Substitutions in a nanobody against a high potential iron-sulfur protein

The target was an Oceanospirillales protein, possibly a single domain of it, from the high potential iron-sulfur family. The binder was a 123-residue nanobody. All structures and binding effects here were computed, not measured, and may be mistaken.

Target sequence: MQSRRDFLKKTAIGASLIPLATVSLADDKVVSVDEPMAKNFGYILNAADAKGEEKYQAGQKCENCVLYVEGNKGCNLFQGRQVNPEGWCRAWALKPGTTL

Starting design: QVQLVESGGGLVQAGGSLRLSCAASGSIDGFHLSGWYRQAPGKERELVAAILLNGWTNYADSVKGRFTISRDNAKNTVYLQMNSLKPEDTAVYYCNFIKVIVYGGGYTTDNYWGKGTPVTVSS

A model of the two together, with the target as the first chain:
């Protein structure tokens, strides 16, 4: 598929040629690493990239965080918006009853 | 069910100070995160400050060095001390608590919001 932004052509009612719309996450329900709240908590998509963070310890990731919502990849820090399960942020804490 | 009541907002001149309080109707033991957000007219709600259960604090860049978040578990209250206020700090301020409730077979995470307290900083 071309790099043009074909979503603008949807307003012109043009049917895009066979793009498989990969809607793995809800539209504006996915947390961006560039939004202010994500930056403030150091949210990153890959926890391995957090090695320089003071609070980071190997094995920490969104998927094992107490704020992570099983089943829909949500995070309660971000009001239920979706995070990458392999991500990390400074609000991380281990799920009760689990170990790293 | 926890209810949150904000207080301490109002009108203040630039350079002044306010202290916001967010009192919870029940124990705040087990709150993983307590925080303050703000929303100015026509803008998205943004984080101001947060304090984690382990005492770690996090601030928006626009308020670092001017605002201080703290909590008092005995009073079930979270405070935001706002110094050197600017007209750009004008907004409705909301407190937010995320509580982890552990029970015999698991846990839940509950998110609580206050109704908001307006702050107006005049130039």
């Amino acid at each position: 598929m071309q790099s043009r932004r074909d979503f603008l052509k949807k307003t012109a009612i043009g049917a895009s040629l066979i793009p498989l719309a990969t809607v793995s996450l809800a539209d504006d329900k996915v947390v961006s690493v560039d939004e202010p709240m994500a930056k403030n908590f150091g949210y990153i998509l890959n926890a391995a990239d957090a090695k320089g963070e003071e609070k980071y310890q190997a094995g920490q990731k969104c998927e094992n965080c107490v704020l992570y919502v099983e089943g829909n990849k949500g995070c309660n820090l971000f009001q239920g918006r979706q995070v990458n399960p392999e991500g990390w942020c400074r609000a991380w804490a281990l799920k009760p009853g689990t170990t790293l | 069910q926890v209810q949150l009541v904000e207080s301490g907002g109002g009108l203040v001149q630039a350079g002044g100070s306010l202290r916001l309080s967010c009192a919870a109707s029940g124990s705040i033991d087990g709150f993983h995160l307590s925080g303050w957000y703000r929303q100015a007219p026509g803008k998205e709600r943004e984080l101001v400050a947060a304090i984690l259960l382990n005492g770690w604090t996090n601030y928006a860049d626009s308020v670092k060095g001017r605002f201080t978040i703290s909590r008092d578990n005995a009073k079930n209250t979270v405070y935001l001390q706002m110094n050197s206020l600017k007209p750009e700090d004008t907004a409705v301020y909301y407190c937010n608590f995320i509580k982890v409730i552990v029970y015999g077979g698991g846990y839940t995470t509950d998110n609580y919001w206050g109704k908001g307290t307006p702050v107006t900083v005049s130039s």

Numbering runs sequentially along each chain, without an antibody scheme, and residues are the binder's unless marked as the target's. In the starting model, CDR2 and the adjoining framework covered the target's helical M37, N40 and F41, with W56 reaching on to target K55 and R90. In CDR1, H32 lay against target V66, L67 and A93, and L33 met target F41. CDR3 stretched across target loops at V66, N76, K95 and P96, and framework W113 rested on target Q79.

1. Owing to I98->V, the complex was predicted to weaken. I98, in CDR3, had packed against target N76, and the mutant could not be placed with confidence. Valine is one carbon shorter and may have fallen short of that contact.

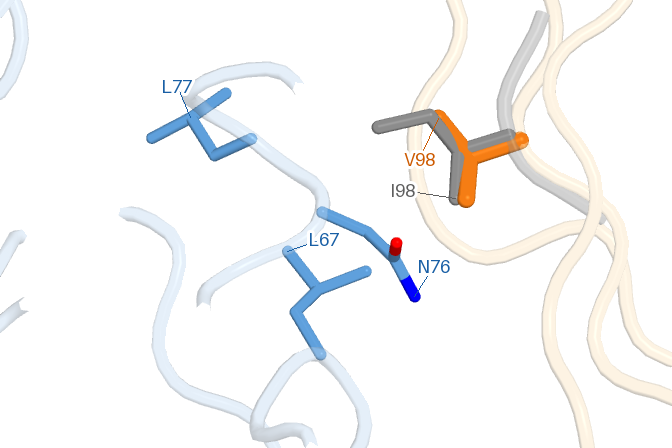
I98->V beside target L67, N76 and L77, with the old side chain gray, the new one orange and target residues blue. The close-ups each come from a single predicted structure, whose polar contacts are dashed; the description keeps to bonds found in a majority of the models.

2. With A50->M, the binder appeared in the model to bind about as tightly as before. Both side chains at this CDR2 position touched target F41. Elsewhere, L33 gained target L67 and L53 gained target A93, while W56 lost target R90. The extra bulk seemed to be accommodated without net benefit, and A50 stayed.

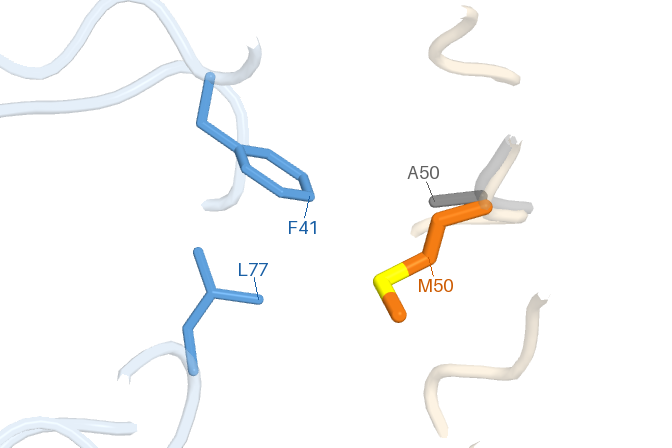
A50->M near target F41 and L77, with the old binder laid onto the new pose.

3. In the Y107->A mutant, predicted recognition of the target was poorer. The CDR3 tyrosine had spanned target V66, K95 and P96, and no reliable pose emerged without it. A methyl group presumably could not replace a ring lying against valine, proline and lysine carbons.

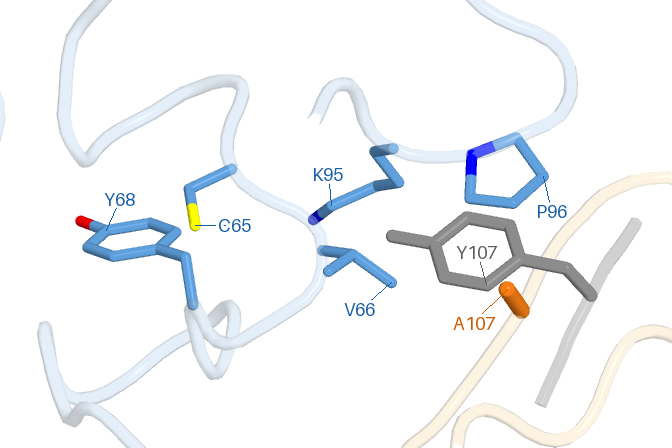
Y107->A among target C65, V66, Y68, K95 and P96.

4. N58->R was computed to be probably looser than the working design. N58, in CDR2, had hydrogen-bonded to the backbone of target N40 and packed against target N40 and F41. The mutant's placement was uncertain, but a long, charged arginine may have fitted badly so close to the helix.

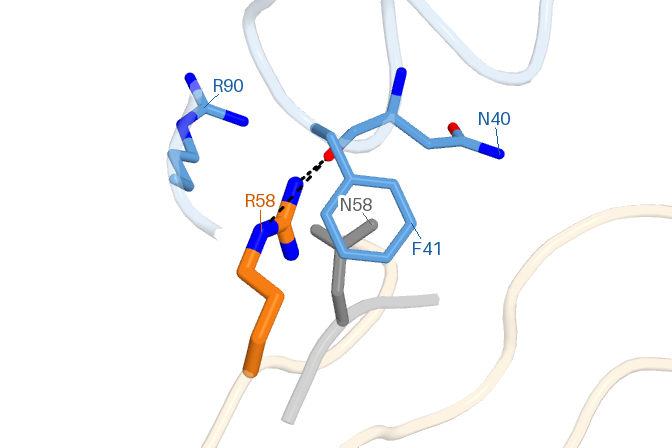
N58->R with target N40, F41 and R90.

5. After Y59->F, the modelled complex held about as well as before. Either ring at this CDR2 position only grazed target N40, so the hydroxyl apparently contributed little. The substitution was not kept.

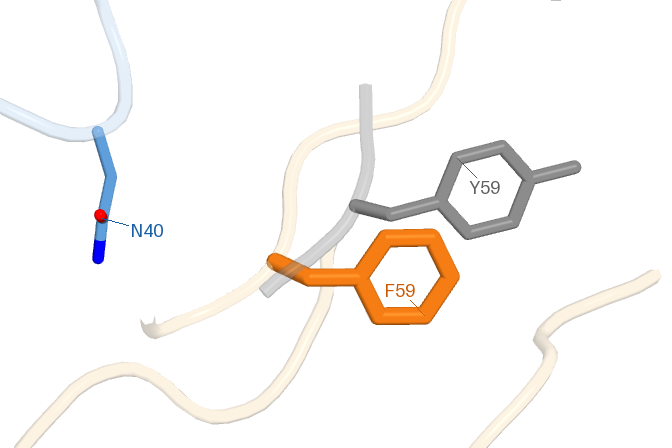
Y59->F next to target N40.

6. With I98->K, the binder was expected to bind far less tightly. No dependable pose replaced the one in which isoleucine met target N76. Together with the valine result, this suggested a need for nonpolar bulk of about isoleucine's size, with a partly buried charge perhaps adding a further cost.

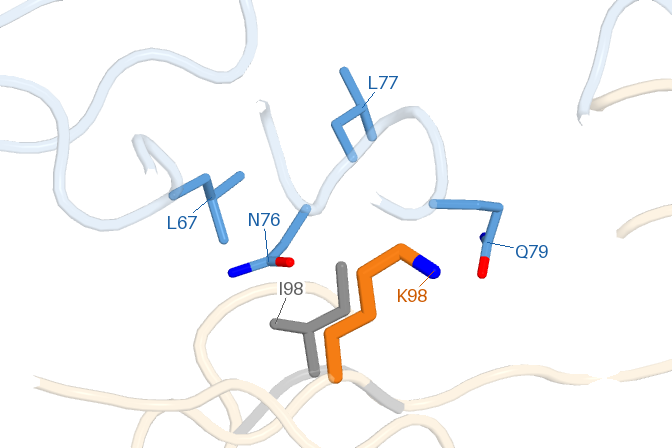
I98->K near target L67, N76, L77 and Q79.

7. In the W56->V mutant, computed recognition was poorer. The broad CDR2 indole had covered target F41, K55 and R90, and the mutant's position was left unresolved. Tryptophan suits both aromatic and cationic neighbours, and valine probably lacked the area to serve them.

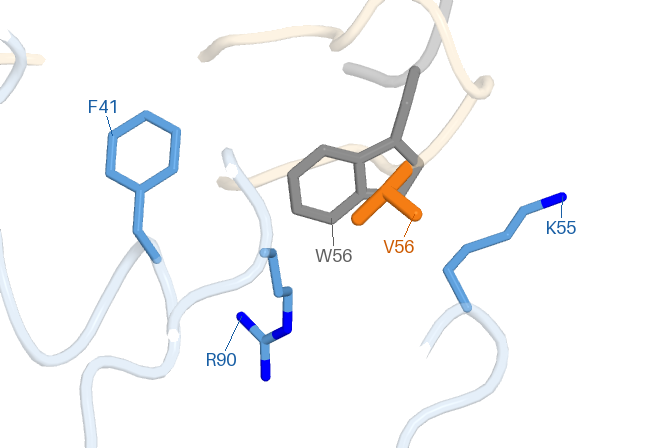
W56->V facing target F41, K55 and R90.

8. Y107->R was predicted to be probably looser than the working design. It yielded no trustworthy pose. Arginine offered length, but no aromatic ring for target V66 and P96, and its charge may have been unwelcome beside target K95.

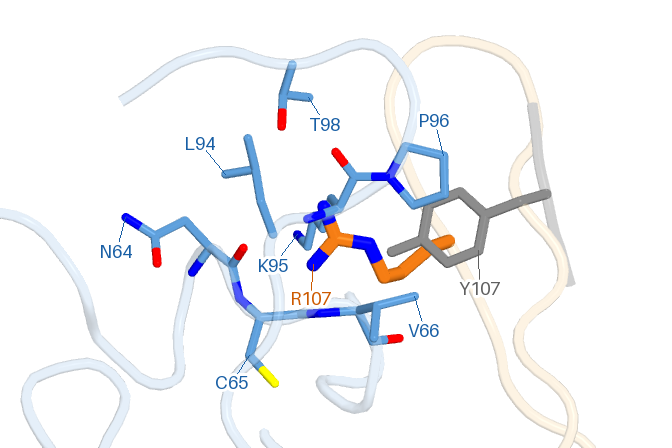
Y107->R near target V66, K95 and P96, with the mutant laid onto the earlier design's pose.

9. Following N111->M, the complex was predicted to stay about as stable. N111, in CDR3, had hydrogen-bonded to the backbone of target N76, whereas methionine merely brushed that residue. The bond therefore looked dispensable, though with nothing gained N111 remained.

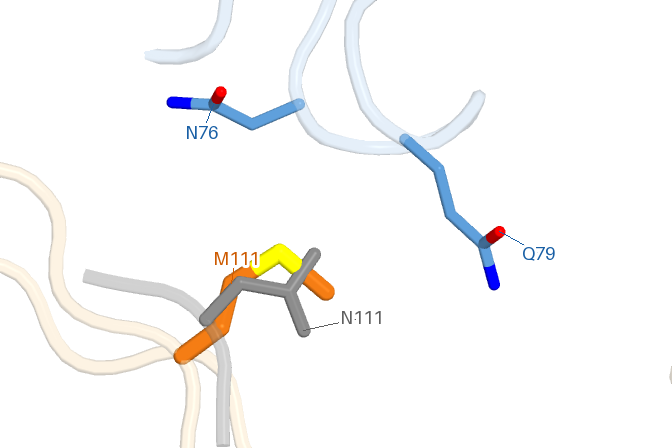
N111->M beside target N76 and Q79.

10. With T109->M, the binder appeared by calculation to bind less tightly. T109, in CDR3, had hydrogen-bonded to the backbone of target V66 and packed against target N76. The mutant could not be positioned reliably. Methionine lacks the hydroxyl and needs more room, and either could have mattered.

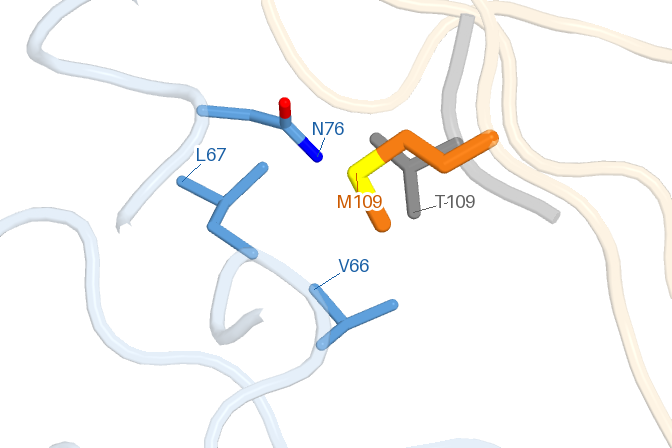
T109->M with target V66, L67 and N76.

11. In the H32->F mutant, predicted recognition was essentially intact. Phenylalanine preserved the CDR1 packing on target V66, L67 and A93 but gave up histidine's hydrogen bond to the backbone of target A91. A more hydrophobic ring may have offset that loss. H32 was retained.

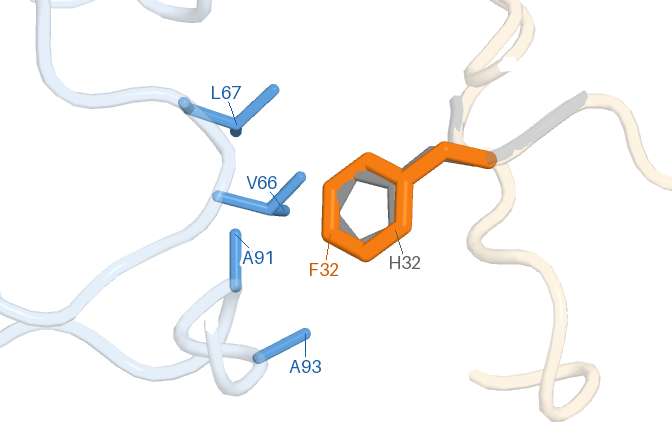
H32->F against target V66, L67, A91 and A93, with the old binder laid onto the new pose.

12. N54->D was computed to be much tighter than the working design. N54, in CDR2, had scarcely reached target K55. Aspartate formed a salt bridge with target R90, and L52 also came to pack against that arginine. The two side chains are nearly the same shape, so a negative charge beside this basic patch was the likely cause. The mutant became the working design.

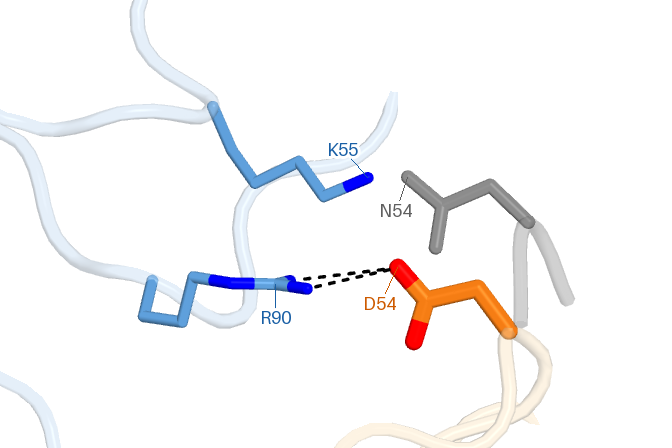
N54->D near target K55 and R90.

13. Owing to T109->F, the complex carrying D54 was predicted to weaken greatly. Phenylalanine packed on target V66, L67 and N76 but lost threonine's bond to the target V66 backbone. H32 lost both target L67 and its bond to target A91, and L52 left target R90, although W56 picked up target K55. As with methionine, a larger side chain without a hydroxyl seemed ill suited, here apparently disturbing the other loops too.

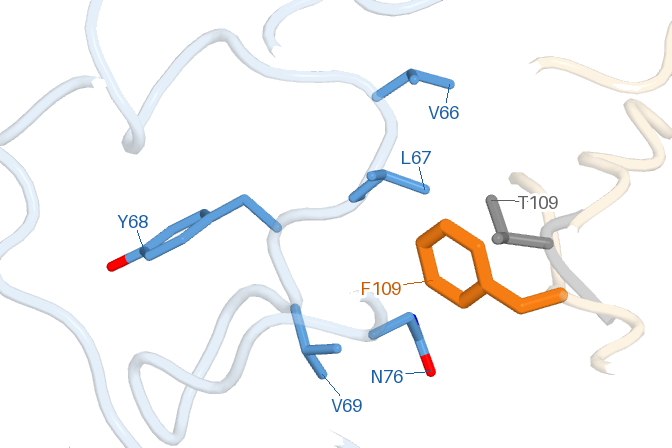
T109->F among target V66, L67, Y68, V69 and N76.

14. With Y107->T, the binder was expected to bind less tightly. Threonine kept only target K95, losing target V66 and P96. The T109 hydrogen bond, the D54 salt bridge and the L52 contact with target R90 also disappeared, while W56 gained target K55. Alongside alanine and arginine, this suggested that the tyrosine ring helped seat the whole binder.

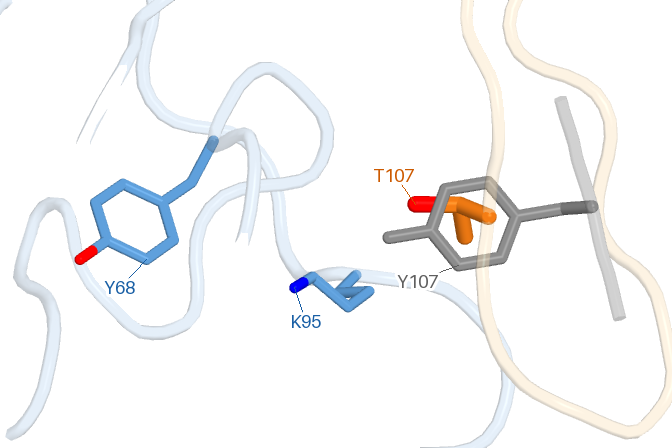
Y107->T near target Y68 and K95, with the old binder laid onto the new pose.

15. In the L33->I mutant, predicted recognition was better. Leucine at this CDR1 position had touched target F41, while isoleucine packed against target L77 instead. Branching nearer the backbone may have fitted this hydrophobic patch more closely, though the exchange of contacts alone did not explain the gain. I33 joined D54 in the working design.

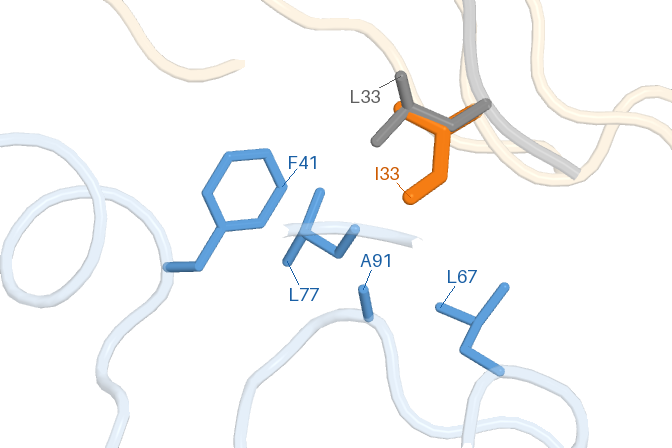
L33->I among target F41, L67, L77 and A91.

16. N58->T was computed to be probably tighter than the working design. N58 had by then been contacting only target N40, through packing and a bond to its backbone. Threonine kept both, added another hydrogen bond to target N40 and packed on target F41. L47 also gained target M37, and the Y59 backbone bonded to target N40. Unlike arginine, a compact polar side chain apparently let CDR2 settle against the helix. T58 was kept.

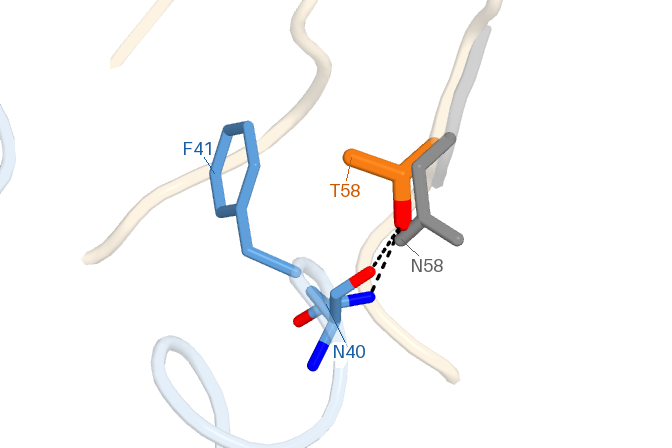
N58->T beside target N40 and F41.

The best design carried L33->I + N54->D + N58->T. It was predicted to bind far better than the starting design, with a confidently modelled interface.

Final design: QVQLVESGGGLVQAGGSLRLSCAASGSIDGFHISGWYRQAPGKERELVAAILLDGWTTYADSVKGRFTISRDNAKNTVYLQMNSLKPEDTAVYYCNFIKVIVYGGGYTTDNYWGKGTPVTVSS

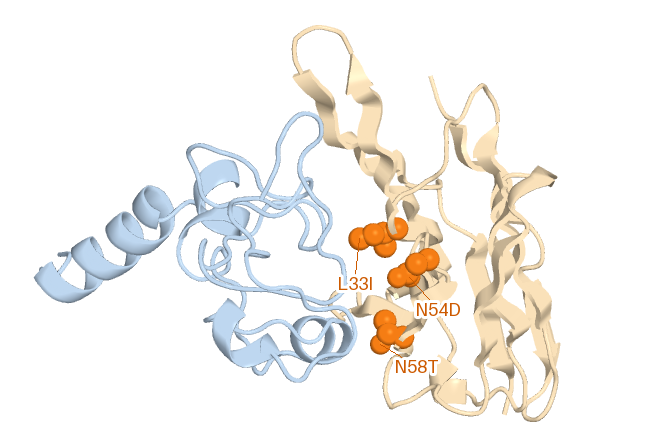
The whole final complex, with the target pale blue, the binder pale orange and side chains that differ from the start as orange spheres.

For this target, the predictions favored an acidic side chain at binder position 54 to pair with target R90, a small polar threonine at 58 against target N40 and F41, and isoleucine at 33 toward target L77. They favored keeping large aromatics at 56, over target F41 and R90, and at 107, over target V66, K95 and P96. They also favored the small hydroxyl-bearing T109 at the target V66 backbone, and isoleucine at 98, which began against target N76. Positions 32, 50, 59 and 111 each tolerated the one substitution tried. The changes they disfavored were replacing the rings at 56 or 107 with nonaromatic side chains, putting bulky nonpolar groups at 109, shortening 98, and placing long positive side chains at 58, 98 or 107.